Designing a minibinder against a Dyadobacter lipocalin-like protein

A surface made of beta strands, with oily and aromatic side chains set among polar and charged ones, poses a mixed chemical problem: a binder has to cover the nonpolar parts without stranding the polar groups between them. The site on this target, a lipocalin-like domain-containing protein from Dyadobacter, is such a surface. All structures and binding effects described here come from computation rather than measurement.

Target sequence: MKNKTKSFMIILSLLLTAGRCDPPEGWDAGGPIEMYLHGMWKLIKVVTPTDTLIGSQIGYNEILNNTYKDGIGYDSTFRNDTVFAVHIRLKNPLPVSKTKDMTILMYYRGGLQRFHKIIRTNYITTLETSDYLKEVGTDADSVKYIYGRF

Starting binder, 64 residues: MEERFDPDDGVVEVYDPDQGRYLKIPIDLDALAQEAKDEEEFERLREFIEEQARELLKRLLRRR

This is the structural model for those sequences.
Amino acid sequence: MKNKTKSFMIILSLLLTAGRCDPPEGWDAGGPIEMYLHGMWKLIKVVTPTDTLIGSQIGYNEILNNTYKDGIGYDSTFRNDTVFAVHIRLKNPLPVSKTKDMTILMYYRGGLQRFHKIIRTNYITTLETSDYLKEVGTDADSVKYIYGRF
Amino acid sequence: MEERFDPDDGVVEVYDPDQGRYLKIPIDLDALAQEAKDEEEFERLREFIEEQARELLKRLLRRR
């Protein structure tokens, strides 16, 4: 029976991938996961349980700006060219994926969390996020926001 | 003349020479106050967010 061995290999691979999502010398030595999140992201798609909304179907424009200053991470949302929300991150992002896609759980003040997933192809990097969710026992709708680099 | 930045209004402006007017990003100061722990953090956050808003406007101008 190799089922336990496969599970161990998967878990070990996840740990190695988390520490080696990118070339080892670049990621672990001086590149926290925040460097992959850093910058401005333009909302291009919203996926709800019933619809996939793109372009004008979304009904608003949004830029998500992930920044880092003086040891503190900030998630700023510009919606319709207004500063709509700012969230201060509590700790460094935690990678939880072993694939080339980087899944990251972010924690914020007020007991909020948000899943992030960075998907890189040969030509395109996208960021997928959940809604801001309260801690365990609270759900938002299963809405996924998809951003491209701005 | 230098850009006019009026912190009391909570609006960030950058001149758009193609349209002959300022582009504006209002900042929801209540949202900043709700996130900040105290007045000192609010002022730092406001200053930082205003810098980000200005950078966004400059990027919007370049991408046109």
């Amino acid at each position: 029976m190799k089922n336990k061995t496969k599970s161990f290999m998967i878990i070990l691979s996840l740990l190695l991938t988390a520490g080696r999502c990118d070339p080892p010398e670049g990621w672990d030595a001086g590149g926290p996961i925040e460097m992959y999140l850093h910058g401005m992201w333009k909302l291009i798609k919203v996926v709800t349980p019933t619809d996939t909304l793109i372009g004008s179907q979304i009904g608003y424009n949004e830029i998500l700006n992930n920044t880092y200053k003086d040891g503190i991470g900030y998630d700023s949302t510009f919606r319709n060219d207004t500063v709509f929300a700012v969230h201060i991150r509590l700790k460094n992002p935690l990678p939880v994926s072993k694939t080339k896609d980087m899944t990251i759980l972010m924690y914020y003040r007020g007991g909020l969390q948000r899943f992030h997933k960075i998907i890189r192809t040969n030509y395109i990097t996208t960021l997928e996020t959940s809604d801001y969710l309260k801690e365990v026992g609270t759900d938002a709708d299963s809405v996924k926001y998809i951003y491209g680099r701005f | 003349m230098e850009e006019r930045f009026d912190p009391d209004d909570g609006v960030v402006e950058v001149y758009d020479p193609d349209q002959g007017r300022y582009l504006k990003i209002p900042i929801d100061l209540d949202a900043l106050a709700q996130e900040a722990k105290d007045e000192e953090e609010f002022e730092r956050l406001r200053e930082f967010i205003e810098e980000q808003a200005r950078e966004l406007l400059k990027r919007l101008l370049r991408r046109r």

The starting binder lays its second strand alongside target Val83 and brings its first helix to target Val86, His87 and Ile88. Its second helix runs from target Arg109 past Tyr74 to Met40 and Phe150. Each variant is made from, and compared with, the best design so far, called the parent.

Due to the swaps glutamate 35 to lysine, phenylalanine 48 to glutamine and arginine 59 to histidine, the predicted interaction is severely undermined. In the parent, Glu35 rests on target Val86, His87 and Ile88, Phe48 on target Thr67, Lys69 and Tyr74, and Arg59 on target Met40 and Phe150. The variant cannot be placed reliably. A new positive charge near target Arg109 could contribute, but the swaps cannot be judged separately.

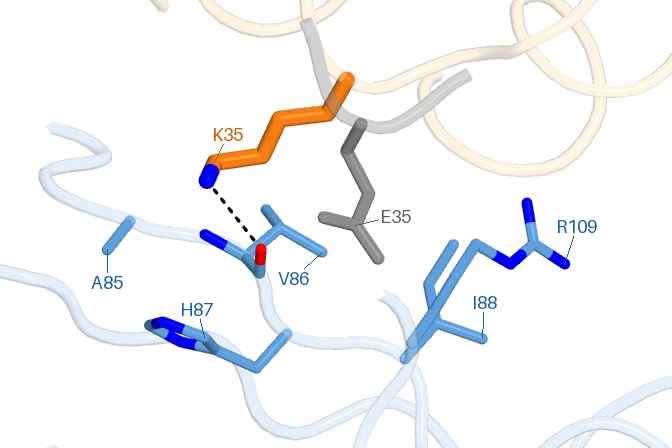
Glutamate 35 to lysine, with the old side chain gray, the new one orange, and target residues including Val86, His87, Ile88 and Arg109 blue. Only one of the repeated predictions is pictured each time, with dashes for its possible hydrogen bonds; a bond that most other predictions lack is treated as absent in the text.

Phenylalanine 48 to isoleucine, modelled against the target, is a large improvement on the parent. The smaller, branched side chain in the second helix gives up target Thr67 but stays against Lys69 and Tyr74. Binder Glu41 and Leu45 now reach target Ile88, and binder Gln52 settles against target Asn65, suggesting that the helix seats better without the ring. This variant becomes the parent.

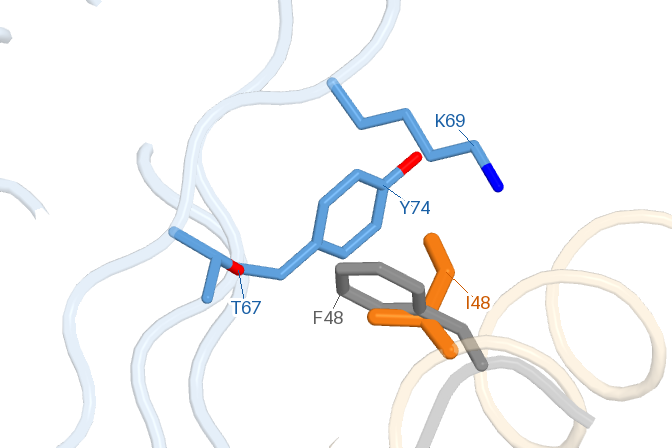
Phenylalanine 48 to isoleucine, beside target Thr67, Lys69 and Tyr74.

Taken alone, the arginine 63 to asparagine variant is expected to bind about as tightly as the parent. Near the end of the binder's second helix, Arg63 leans on target Phe150, which the shorter asparagine only grazes. That contact seems to matter little, and the parent stays.

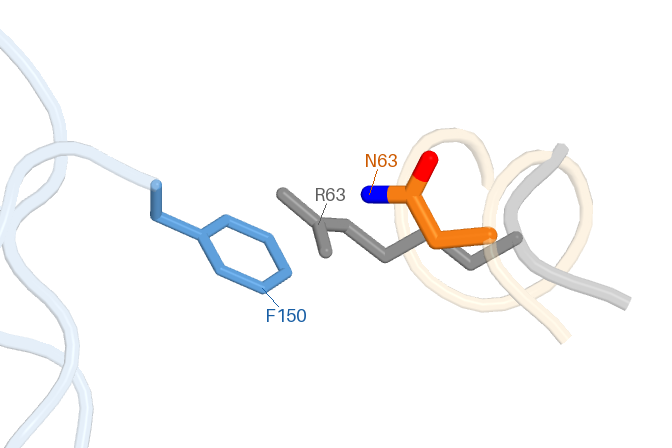
Arginine 63 to asparagine, beside target Phe150.

With glutamate 41 to aspartate on the binder, predicted affinity falls far below the parent's. This second-helix residue keeps its salt bridge with target Arg109 but, being a methylene shorter, no longer lies against Ile88. Binder Leu45 also leaves target Val86, and binder Lys37 comes near the like-charged target Arg109. Charge alone appears insufficient here; glutamate's length probably allows ion pairing and packing together.

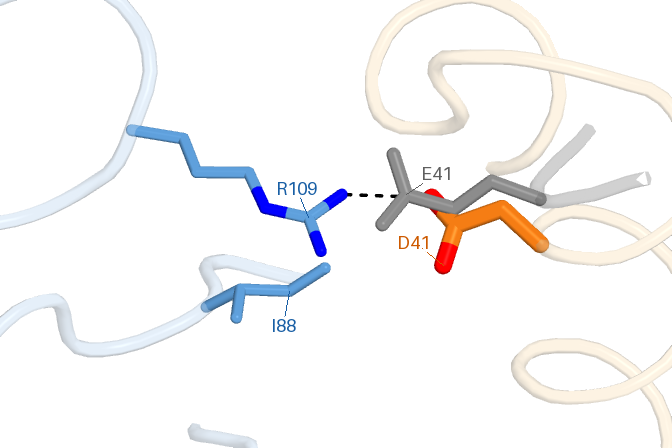
Glutamate 41 to aspartate, with target Ile88 and Arg109.

Due to the swap of proline 26 to lysine, the modelled interaction is reinforced. In the binder's second strand, proline touches target Thr82 and pairs with Val83 backbone to backbone. Lysine keeps that pairing and extends it to target Asp81, while binder Ile25 takes over the Thr82 contact. Proline has no amide hydrogen to donate, so the gain plausibly comes from the backbone. Lys26 is carried forward.

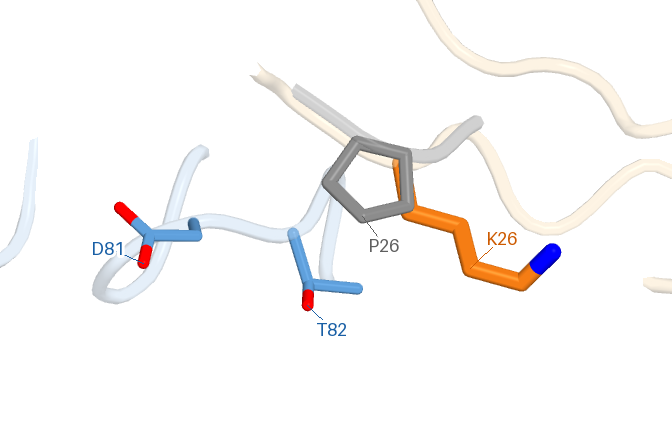
Proline 26 to lysine, alongside target Asp81 and Thr82.

For valine 11 to threonine, the computed result is essentially no change from the parent. The position lies in the binder's first strand, and neither of these similarly shaped side chains makes lasting contact with the target. Valine stays.

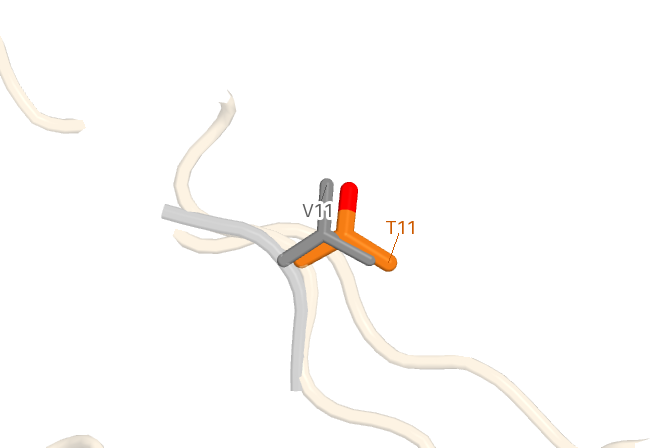
Valine 11 to threonine, with no target residue near enough to be drawn.

Taken together, arginine 44 to glutamate, leucine 60 to isoleucine and arginine 63 to asparagine may well leave binding as tight as the parent's, according to the prediction. All lie in the binder's second helix. Position 44 loses a faint touch on target Tyr74, Ile60 covers target Phe150 as leucine does, and Asn63 again hardly reaches that ring. Little changes at the interface, and none of the swaps is kept.

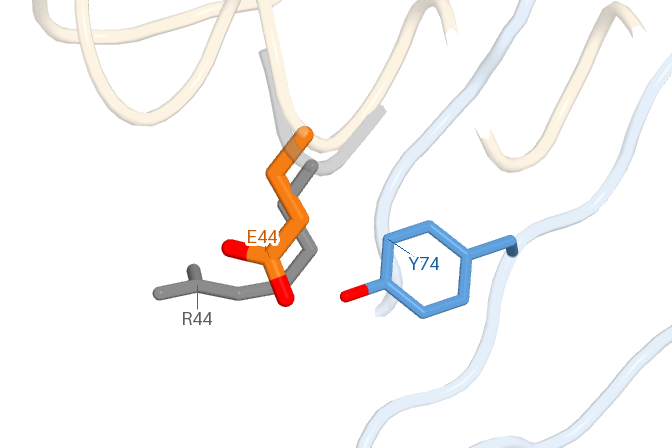
Arginine 44 to glutamate, near target Tyr74.

With lysine 26 to leucine, leucine 45 to isoleucine and isoleucine 48 to arginine, predicted affinity decreases relative to the parent. Binder Leu26 preserves the strand pairing, but Ile45 loses target Val86. Binder Arg48 forms a salt bridge with target Asp70 while placing its charge beside target Lys69. Binder Glu35 also loses its contacts with target Val86 and His87 and its hydrogen bond to the Ile88 backbone. Poorer packing, repulsion or both could be responsible.

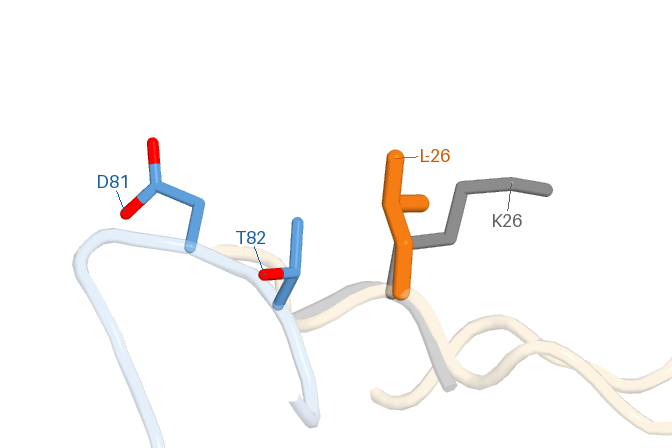
Lysine 26 to leucine, alongside target Asp81 and Thr82.

Due to the combination of isoleucine 25 to arginine, alanine 36 to isoleucine and glutamate 41 to aspartate, the computed interaction is greatly weakened. The parent's Ile25 sits against target Phe78, Asp81 and Thr82, and its loop residue Ala36 just brushes target Arg109. No dependable arrangement emerges for the variant, so its contacts offer no explanation. Asp41 is already costly alone, which leaves the other swaps' share unknown.

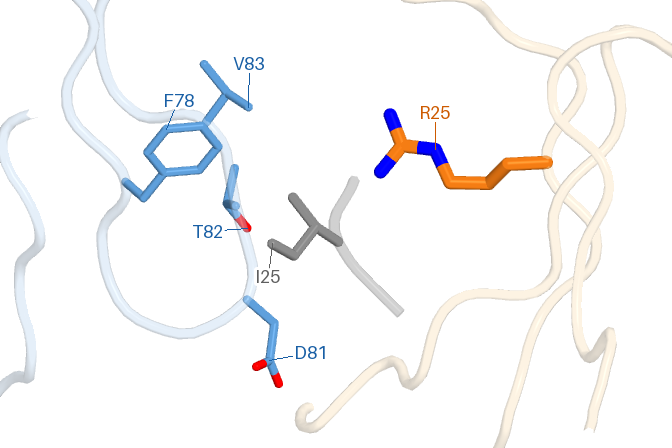
Isoleucine 25 to arginine, laid onto the parent's pose, with target Phe78, Asp81, Thr82 and Val83.

Isoleucine 25 to threonine, modelled against the target, is a large regression from the parent. Threonine hydrogen bonds to the backbone of target Asp81 but gives up isoleucine's packing on Phe78, Asp81 and Thr82. Farther away, binder Glu35 and Leu45 lose target Val86, and binder Glu41 loses target Ile88. A nonpolar contact from this strand position may help position the helices as well.

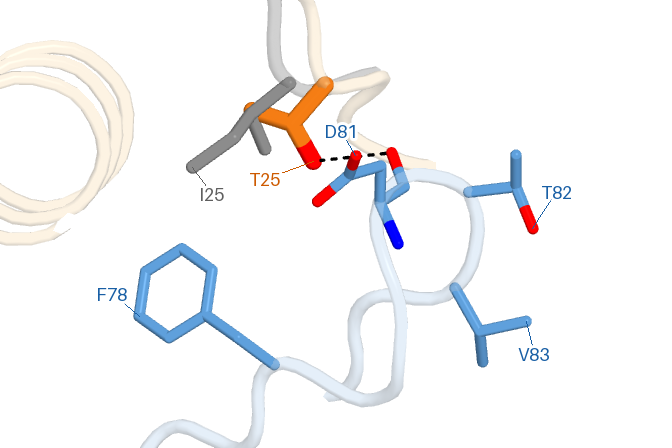
Isoleucine 25 to threonine, facing target Phe78, Asp81, Thr82 and Val83.

On its own, the arginine 63 to valine variant is predicted to bind about as tightly as the parent. Like asparagine, valine makes only glancing contact with target Phe150, supporting the view that the tip of the binder's helix contributes little. Arginine remains.

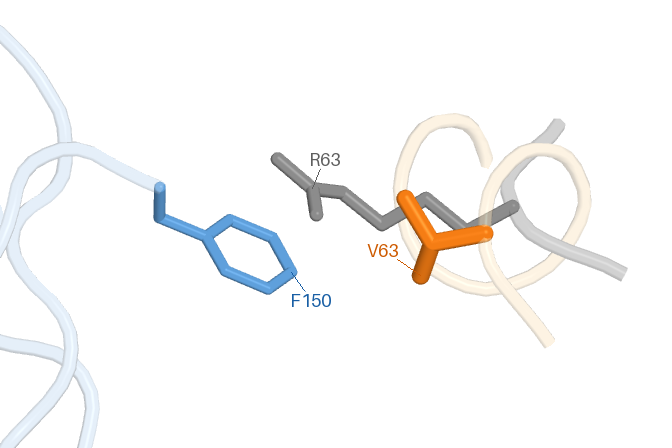
Arginine 63 to valine, beside target Phe150.

In the variant carrying lysine 37 to leucine, glutamate 41 to aspartate and isoleucine 48 to methionine, predicted affinity drops sharply relative to the parent. The parent's Lys37, in a loop, skims target Arg109, its Glu41 engages target Arg109 and Ile88, and its Ile48 rests on target Lys69 and Tyr74. The variant's placement is too uncertain to read. Asp41 might account for the drop, so little can be concluded about Leu37 or Met48.

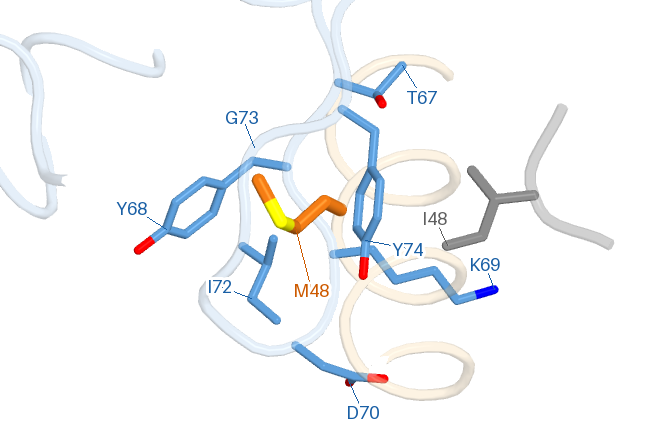
Isoleucine 48 to methionine, laid onto the parent's pose, with target residues including Thr67, Lys69, Asp70 and Tyr74.

Due to the swap of isoleucine 25 to lysine, the predicted interaction is undermined. Lysine lies along target Asp81, forms a salt bridge with it and hydrogen bonds to the backbone of target Asn80. However, it leaves target Phe78 and Thr82, and binder Leu45 loses target Val86. As with threonine, new polar contacts, which compete with water, apparently do not repay the lost nonpolar packing.

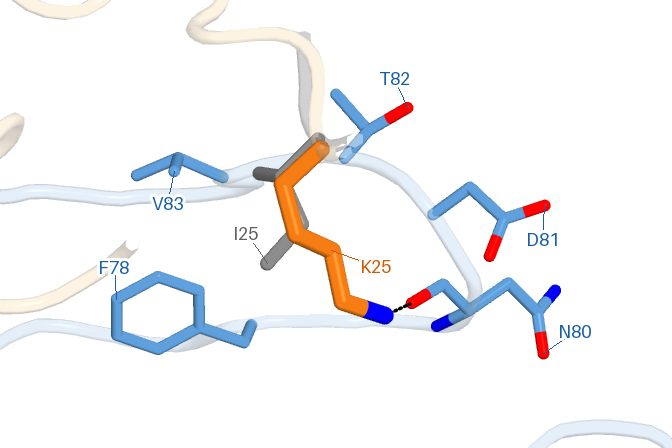
Isoleucine 25 to lysine, with target Phe78, Asn80, Asp81, Thr82 and Val83.

For lysine 26 to serine, modelled binding shows no real change from the parent. Serine makes the same backbone hydrogen bonds with target Asp81 and Val83. Since a small, neutral residue does as well, the earlier gain over proline probably owes little to lysine's charge or length. Lysine stays.

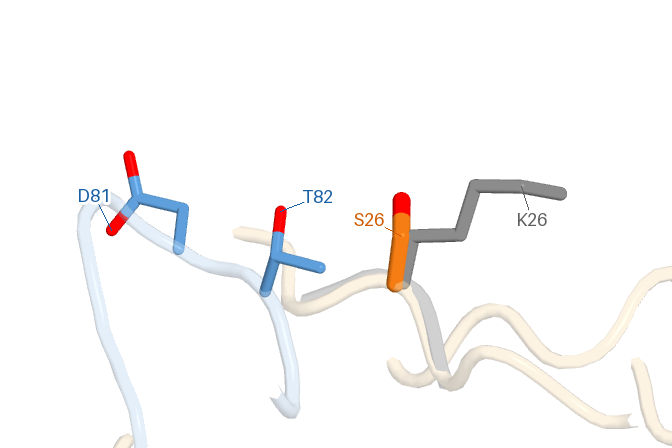
Lysine 26 to serine, alongside target Asp81 and Thr82.

Taken alone, the leucine 45 to phenylalanine variant is expected to bind far less tightly than the parent. From the binder's second helix, leucine spans target Tyr74, Val86 and Ile88; phenylalanine misses Val86. Binder Glu35 loses target His87 and its hydrogen bond to the Ile88 backbone, and binder Glu41 comes off Ile88. Isoleucine at this position also misses Val86, so leucine's shape may matter more than hydrophobic bulk.

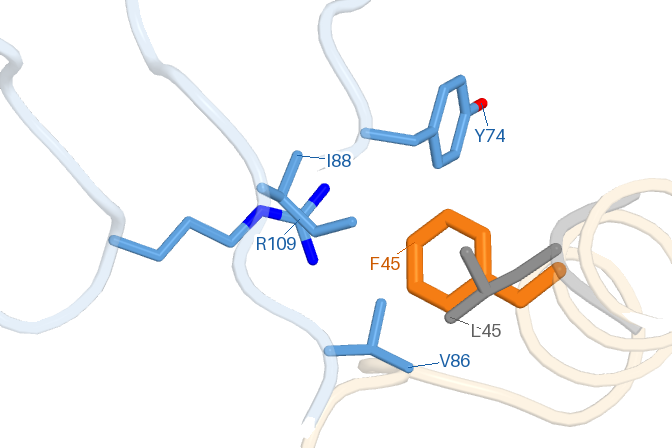
Leucine 45 to phenylalanine, among target Tyr74, Val86, Ile88 and Arg109.

With aspartate 16 to leucine, isoleucine 25 to valine and aspartate 28 to proline, predicted affinity increases relative to the parent. Binder Val25 lets go of target Asp81 and Thr82 but, unlike threonine or lysine, holds on to Phe78. Farther along that strand, Pro28 fits against target Thr82 and Val83, where aspartate scarcely reaches Val83, and binder Lys26 gains contact with Thr82. Position 16, in the first strand, has no persistent target contact before or after. The added packing is a plausible cause, though no swap is tested alone. All three are carried forward.

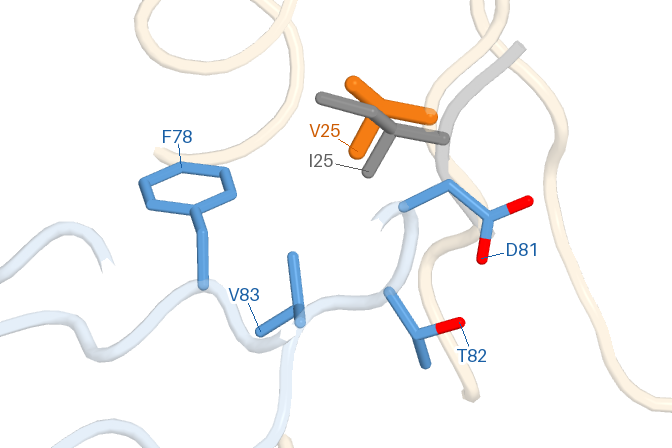
Isoleucine 25 to valine, facing target Phe78, Asp81, Thr82 and Val83.

Due to the swaps lysine 26 to tyrosine, arginine 44 to valine and leucine 56 to valine, the modelled interaction is heavily undermined. In the parent, Lys26 pairs with the target backbone, Arg44 now hydrogen bonds to target Tyr74, and Leu56 nestles among target Met40, Ile63, Phe78 and Phe150. The variant yields no trustworthy complex. Valine may be too short for that nonpolar cluster, and it generally favors helices less than leucine or arginine does, but the cause remains unresolved.

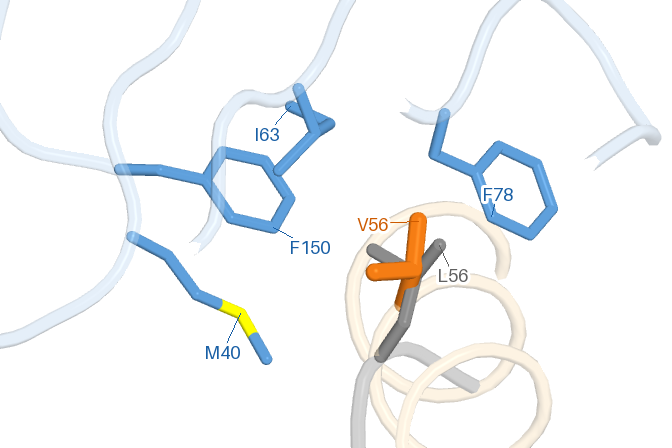
Leucine 56 to valine, among target Met40, Ile63, Phe78 and Phe150.

Alanine 31 to valine, modelled against the target, brings about the same result as the parent. In the binder's first helix, alanine only grazes target Val83, whereas valine rests on target Ala85. The added contact gives no evident benefit, and alanine stays.

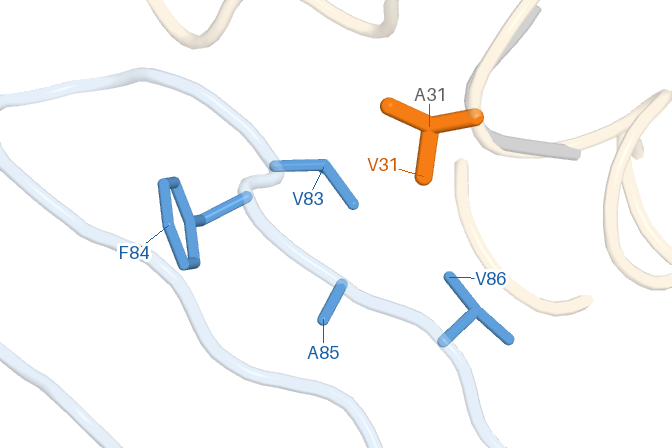
Alanine 31 to valine, near target Val83, Phe84, Ala85 and Val86.

The best design overall combines aspartate 16 to leucine, isoleucine 25 to valine, proline 26 to lysine, aspartate 28 to proline and phenylalanine 48 to isoleucine. It is predicted to bind far better than the starting binder, and its interface is modelled with confidence.

Final binder: MEERFDPDDGVVEVYLPDQGRYLKVKIPLDALAQEAKDEEEFERLREIIEEQARELLKRLLRRR

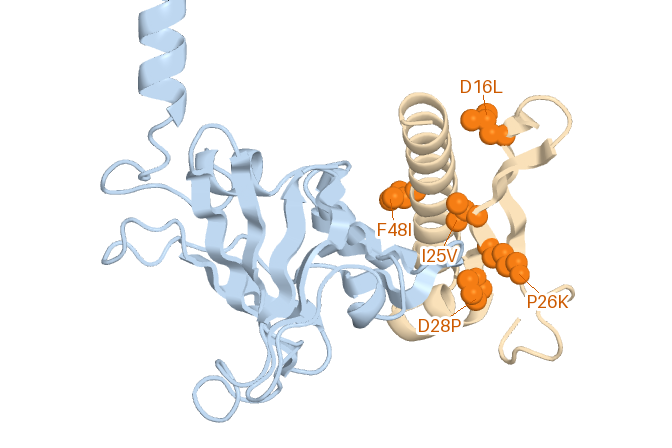
The whole final complex, with the target pale blue, the binder pale orange and the side chains that differ from the start as orange spheres.

For this target, the predictions favor a binder strand that pairs with the backbone of target Asp81 and Val83. Binder position 26 does better with a free amide hydrogen, from lysine or serine alike, than with proline. Position 25 calls for a nonpolar branched residue, isoleucine or valine, against target Phe78. Proline fits at position 28, although its own contribution is not isolated.

Along the second helix, the predictions favor glutamate at 41 to reach both target Arg109 and Ile88, leucine at 45 to span target Tyr74, Val86 and Ile88, and isoleucine over phenylalanine at 48. The best model also retains binder Glu35 against the target's Val86 to Ile88 stretch, binder Gln52 hydrogen bonded to target Asn65, Thr67 and Ser76, and binder Leu56 in the nonpolar cluster, though none is varied alone. Binder positions 11, 31 and 63 are indifferent to the swaps tried. The changes to avoid, on these predictions, are a polar or charged residue at 25, a shorter acid at 41 and a phenyl ring at 45 or 48.